Engineer: The target is nitrogen regulatory protein P-II from Methanoculleus.

Target sequence: MKMVTAVVRPEMFDAVRAALEADGIYGMTVSEVMGRGAQKGIALRFRGKTMPVELIPKVKIDMVVRDADVERIVGIVRANGRTGRPGDGRIFVLPVESICRVRTDQEDPEEV

Starting minibinder sequence: PTEEERAELLAPLVRQLRERGIPLRLDPYKSMIPGITYLLVDTDDATYAFRFSDEKGEEALAAVRAQ

Predicted starting complex, target first:
């Protein structure tokens, strides 16, 4: 099992979500996050003051998936989240060491 | 900055970018936090984000689109 974590532009989230759902991927946790890439933005000036570059909103999508599905899911996120401009976000793929249900103490062999 | 100060920053920023011939997109983003809207000014080099209440966000967006 892997966790695929996609950080995408907020305006691209609906397209990414719809494409994942059309592929049968419904199991996801979605959060609004605030971030900034490694590149320094332009500081704003207003009435003689320099405003610092702030963190900007992004959407984070966490999906626990089978290893065989990772490449396809990454492809869907890339195809639907890409604008071609800096700030399109990133996709992380992490191993999942174990999975437990919050509701029960007994565990079955896991599917996502 | 206060919400009013953010509104006062948004219009001049957009005007300066347009006057310099810098392509931009101005997009509202309704936050997952109820009652919050961001106005995003997106250029090839940077994104500037302005946090508002929904009502003030609508007013600020309309004001910039009218200029």

Analyst: All structures and effects on binding here are computed predictions, not measurements.

Engineer: What does Y to H at position 29, in the binder's first strand, do?

Analyst: The modelled interaction gets weaker. Neither version has a reliable placement on the target, so contacts cannot explain why. The start remains the running best.

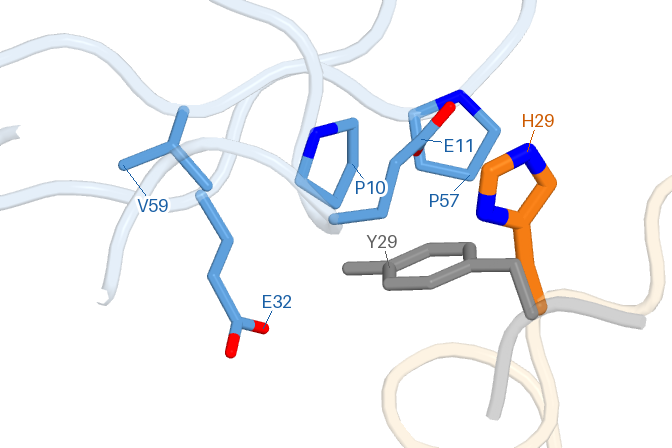
Y to H at position 29, with the old side chain gray, the new one orange, and target P10, E32 and P57 blue. Dashes in these pictures mark polar contacts in a single prediction; some don't hold up in repeat predictions, and the text doesn't count them.

Engineer: How about P to A at position 12, in the first helix, with D to Y at loop position 45?

Analyst: The predicted effect is positive, and both mutations enter the running best. The binder now has a defined placement, with A12 against target F46 and Y45 against target I42. Removing proline may steady the helix, and tyrosine offers a broader nonpolar surface, but their contributions cannot be separated.

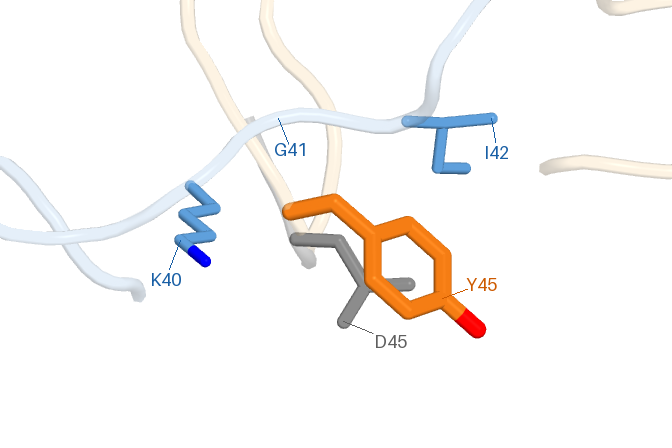
D to Y at position 45, with target K40, G41 and I42.

Engineer: And M to H at position 32, in a loop?

Analyst: The modelled interaction gets much weaker. Binder M32 lies against target S31, E32 and V59, with a backbone hydrogen bond to E32. With histidine the placement is uncertain, perhaps because a rigid polar ring fits that surface poorly.

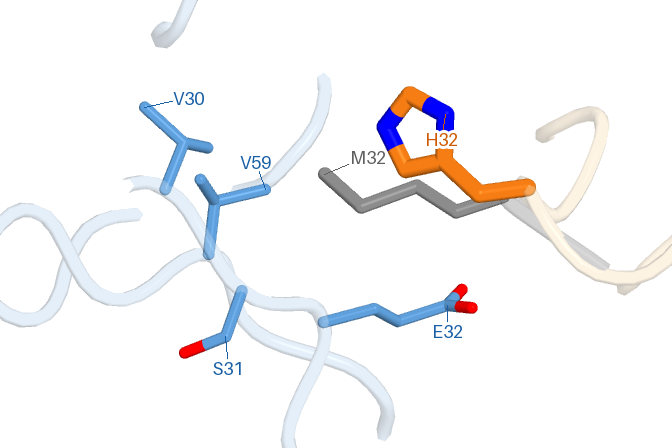
M to H at position 32, with target S31, E32 and V59.

Engineer: What about L to M at position 9 with R to E at position 20, both in the first helix?

Analyst: This step has a negative predicted effect. Binder L9 touches target F46 and M51, while R20 hydrogen-bonds to the backbone of target A43 and rests on L44. The variant has no dependable pose. Glutamate cannot donate that hydrogen bond, though either mutation could contribute.

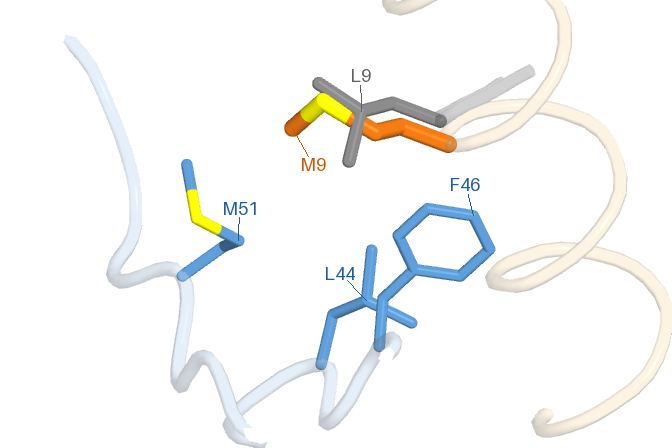
L to M at position 9, with target L44, F46 and M51.

Engineer: In that helix, how do E to F at position 8 and A to G at position 12 fare?

Analyst: Together they greatly weaken the modelled interaction, leaving the pose unresolved. Phenylalanine cannot keep binder E8's salt bridge to target R47. Glycine removes the methyl group touching target F46 and may loosen the helix.

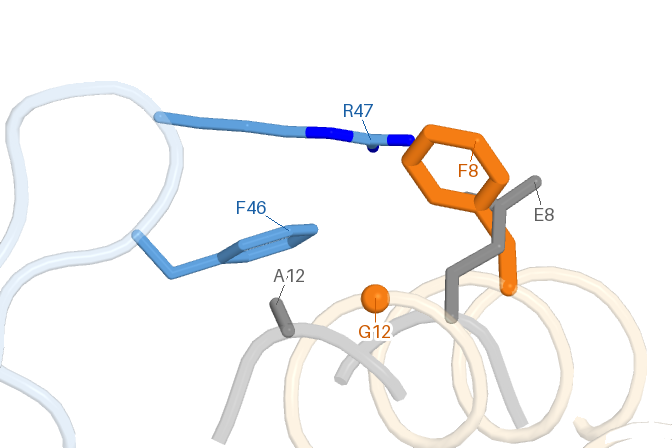
E to F at position 8 and A to G at position 12, laid onto the earlier pose beside target F46 and R47.

Engineer: What follows from Q to R at helix position 16 with R to T at position 25, in the first strand?

Analyst: A weaker modelled interaction, without a settled placement. Binder Q16 hydrogen-bonds to the backbone of target R45, and binder R25 lies against target R85 despite their like charges. Disturbing those contacts may outweigh any relief from repulsion.

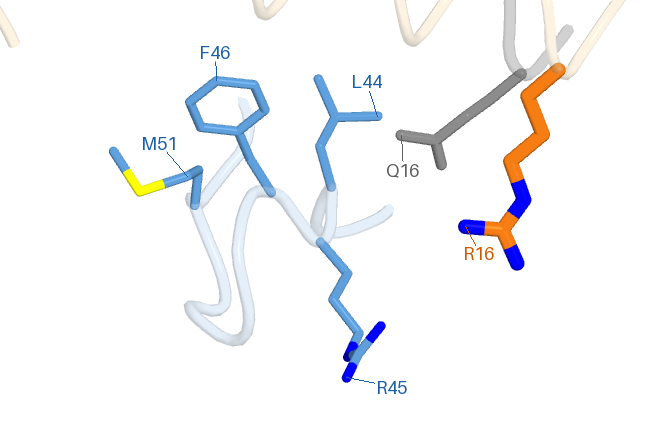
Q to R at position 16, with target L44, R45 and F46.

Engineer: And T to Y at position 47, in the third strand?

Analyst: The modelled interaction is essentially unchanged, so the running best keeps T47. Threonine touches target I56. Tyrosine also reaches target R9 and K58, hydrogen-bonds to E11 and makes a backbone hydrogen bond with Q39. Elsewhere, binder D42 and A49 gain packing against target R85 and P57, respectively. The contacts do not explain the lack of improvement.

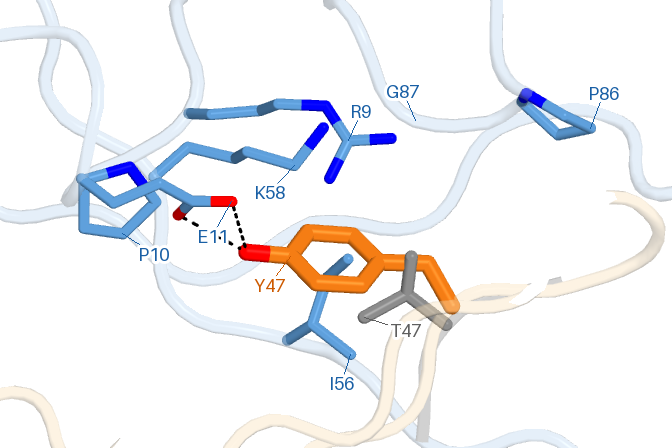
T to Y at position 47, with target R9, E11, I56 and K58.

Engineer: What about A to S at helix position 12 with Y to Q at strand position 29?

Analyst: The predicted effect is strongly negative, and the pose becomes uncertain. Binder A12 meets target F46, while Y29 covers target P10, E32 and P57 and hydrogen-bonds to E32. Both replacements are more polar and probably suit that packing less well.

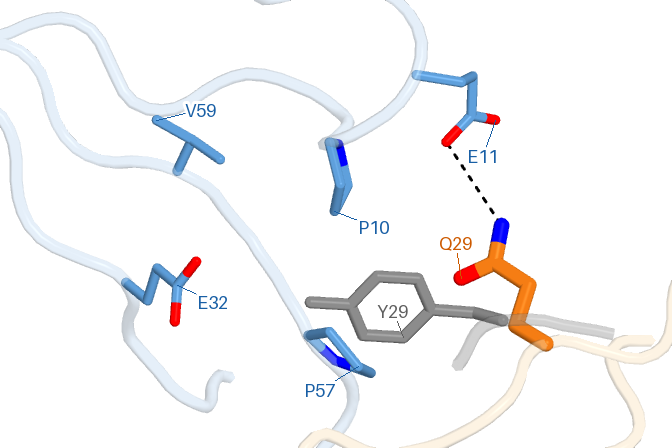
Y to Q at position 29, with target P10, E32 and P57.

Engineer: How does R to V at helix position 20 do alone?

Analyst: It weakens the modelled interaction, and no reliable pose remains. Valine's side chain cannot hydrogen-bond to target A43 and may fall short of L44. This suggests that losing arginine also matters in the earlier glutamate variant.

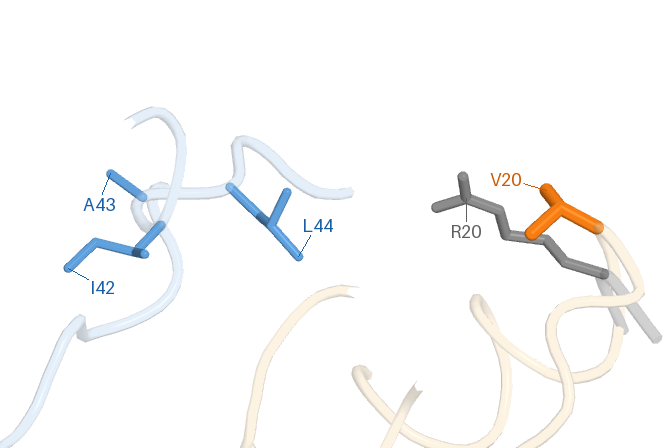
R to V at position 20, with target I42, A43 and L44.

Engineer: And M to L at loop position 32?

Analyst: The predicted effect is negative, with the placement in doubt. Leucine is nonpolar but branched. Taken with histidine, it suggests that the surface at target S31, E32 and V59 favors methionine's slender, flexible shape.

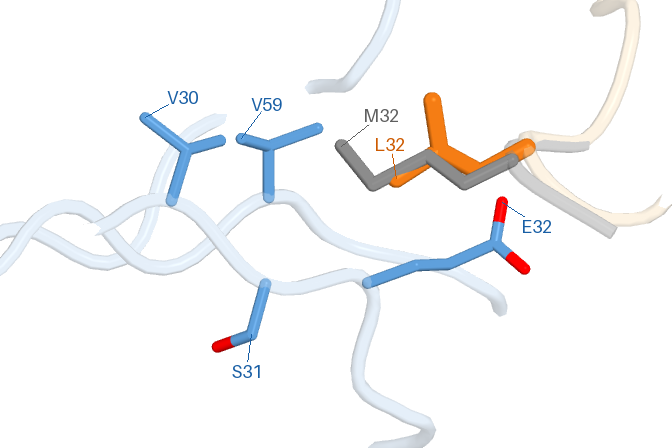
M to L at position 32, with target S31, E32 and V59.

Engineer: What does D to P at position 42, in the second strand, do?

Analyst: The modelled interaction weakens and loses its defined pose. Binder D42 forms salt bridges with target R9 and R85. Proline removes the charge and may also distort the strand.

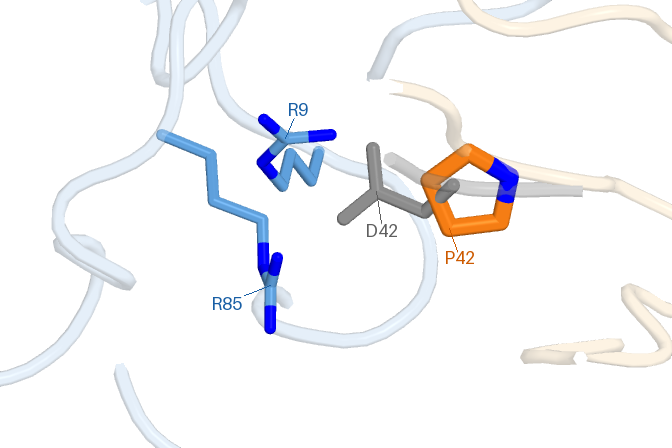
D to P at position 42, with target R9 and R85.

Engineer: How about S to K at loop position 31 with L to R at position 40, in the second strand?

Analyst: That step has a large negative predicted effect. Binder S31 hydrogen-bonds to target E32, and L40 sits against target P57. The variant cannot be placed reliably, possibly because long, charged side chains fit these close contacts poorly.

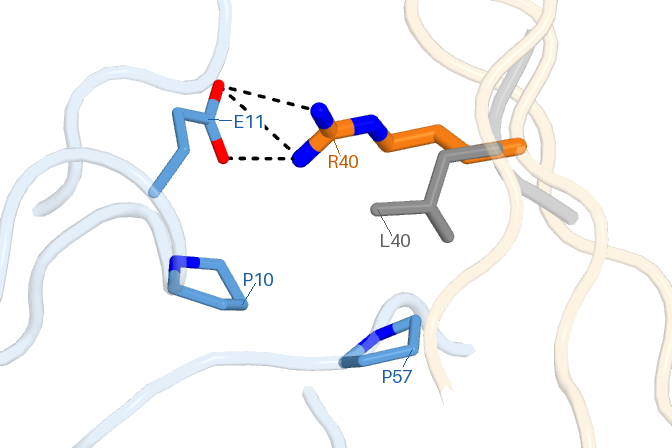
L to R at position 40, with target P10, E11 and P57.

Engineer: And Q to Y at helix position 16 with Y to I at position 38, in the second strand?

Analyst: The modelled interaction is far weaker, with no clear pose. Tyrosine may not reproduce glutamine's hydrogen bond to the backbone of target R45, and isoleucine may not replace binder Y38's ring against target P57. Either could be responsible.

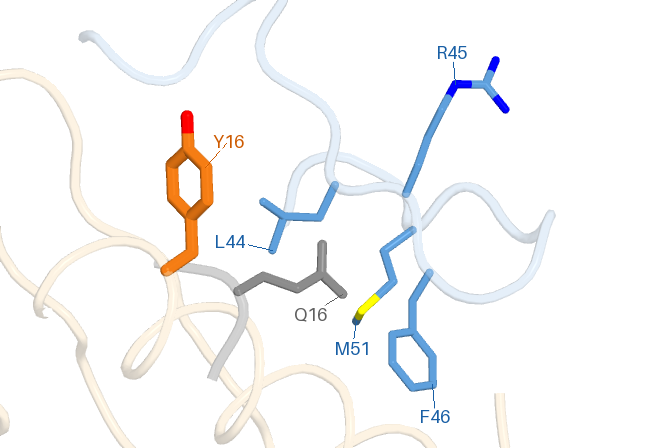
Q to Y at position 16, with target L44, R45 and F46.

Engineer: What about T to E at strand position 47?

Analyst: The modelled interaction gets stronger, and E47 joins the running best. It keeps the contact with target I56 and adds salt bridges to target R9 and K58, while binder A49 gains contact with target P57. Tyrosine reaches the same basic residues without benefit, so complementary charge is the likely advantage.

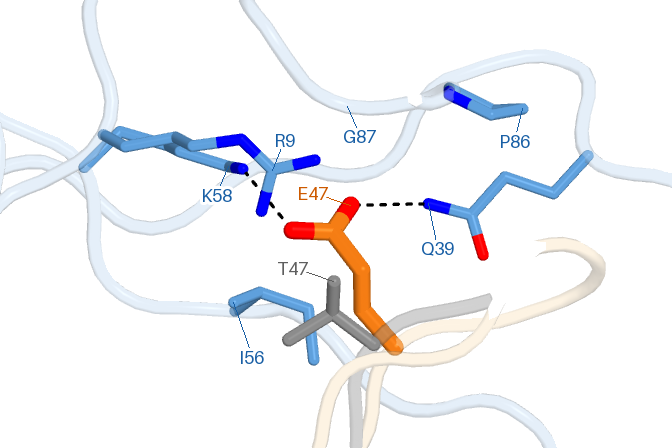
T to E at position 47, with target R9, I56 and K58.

Engineer: From there, what do R to G at helix position 20 and E to H at strand position 47 do?

Analyst: Their predicted effect is negative. Binder H47 still touches target I56, but a hydrogen bond to R9 replaces the salt bridges. Binder R20 only grazes target I42, A43 and L44 in the running best, and glycine makes no lasting contact. Binder Q16 also loses its bond to target R45, and I22 its contact with target I42. Lost charge pairing and a looser helix may both contribute.

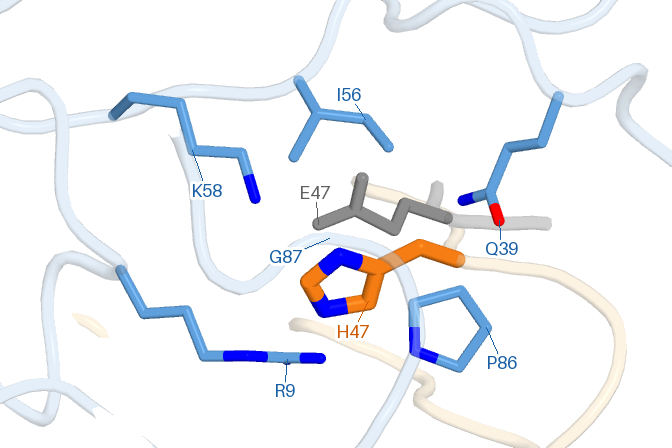
E to H at position 47, with target R9, I56 and K58.

Engineer: How about L to D at helix position 17 with A to Y at position 49, in the third strand?

Analyst: The modelled interaction gets much weaker, and the placement is unreliable. Binder L17 rests on target L44, and A49 on target I56 and P57. Aspartate would put charge against a nonpolar partner, while tyrosine may be too bulky for alanine's space.

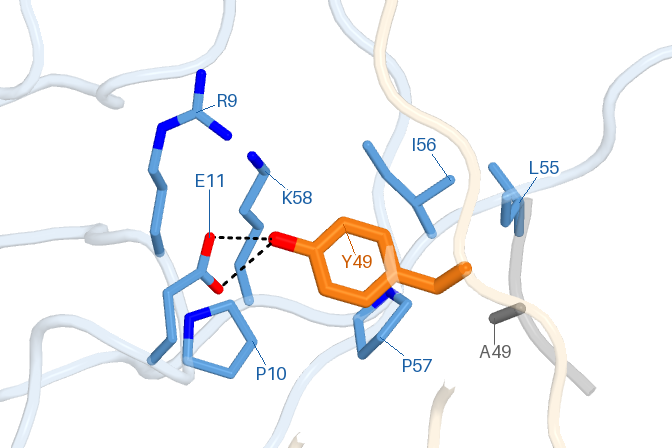
A to Y at position 49, with target I56, P57 and K58.

Engineer: And L to M at helix position 9 with D to I at position 27, in the first strand?

Analyst: The predicted effect is strongly positive, and both mutations are kept. In the preceding running best, L9 touches only target F46, whereas M9 also reaches M51 and P52. Binder D27 has no stable contact, but I27 lies against target E11, possibly easing repulsion between acids too. Binder E5 gains a salt bridge to target R47, Q16 meets target L44, and Y45 bonds backbone to backbone with target K40, although I22 leaves target I42. Neither mutation earns sole credit, especially as M9 also appears in an earlier, unfavorable pair.

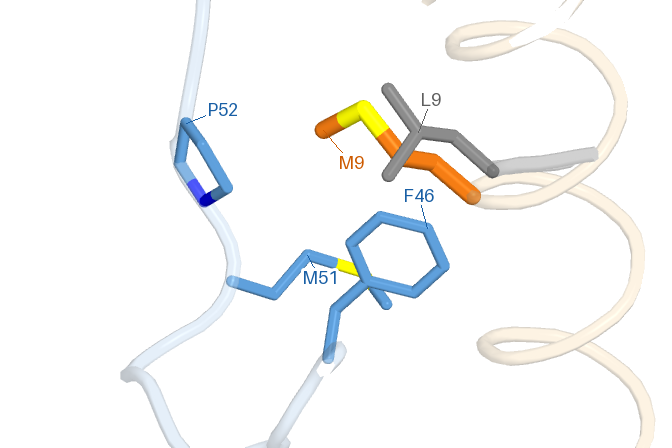
L to M at position 9, with target F46, M51 and P52.

Engineer: Which design ranks highest overall?

Analyst: That one, with a far stronger modelled interaction than the start. It carries M9, A12, I27, Y45 and E47.

Final sequence: PTEEERAEMLAALVRQLRERGIPLRLIPYKSMIPGITYLLVDTDYAEYAFRFSDEKGEEALAAVRAQ

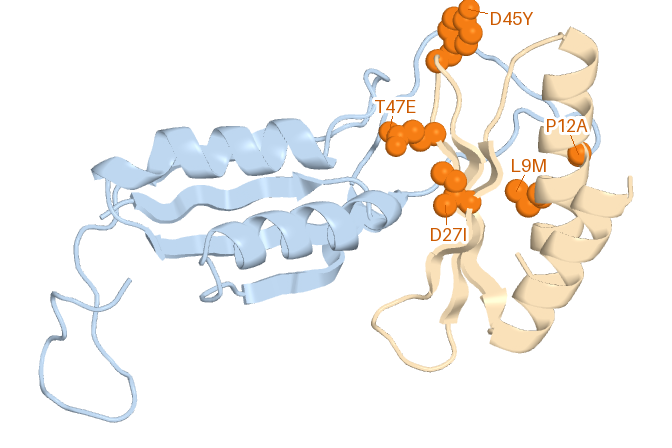
The whole final complex, with the target pale blue, the binder pale orange and side chains that differ from the start as orange spheres.

Engineer: What does this target want from a binder?

Analyst: The predictions favor a helix with a nonpolar face along the target loop containing L44 and F46, supplied by binder M9, A12, L13 and L17. Around that face, binder E5 and E8 pair with target R47, while Q16 and R20 hydrogen-bond to the loop's backbone.

On the binder's strands, they favor acids at positions 42 and 47, facing target R9, K58 and R85. Binder Y29, Y38 and L40 provide aromatic and aliphatic packing around target P57, with small A49 against target I56 and I27 beside target E11. In the binder's loops, S31 and flexible M32 meet target E32, and aromatic Y45 covers target I42.

Single mutations argue against histidine at 29, histidine or leucine at 32, valine at 20 and proline at 42. Paired mutations suggest, less certainly, avoiding glycine in the helix, charge at 17 or 40, and bulk at 49. Extra contact alone need not help: at position 47, the predictions favor a side chain whose charge complements the target's.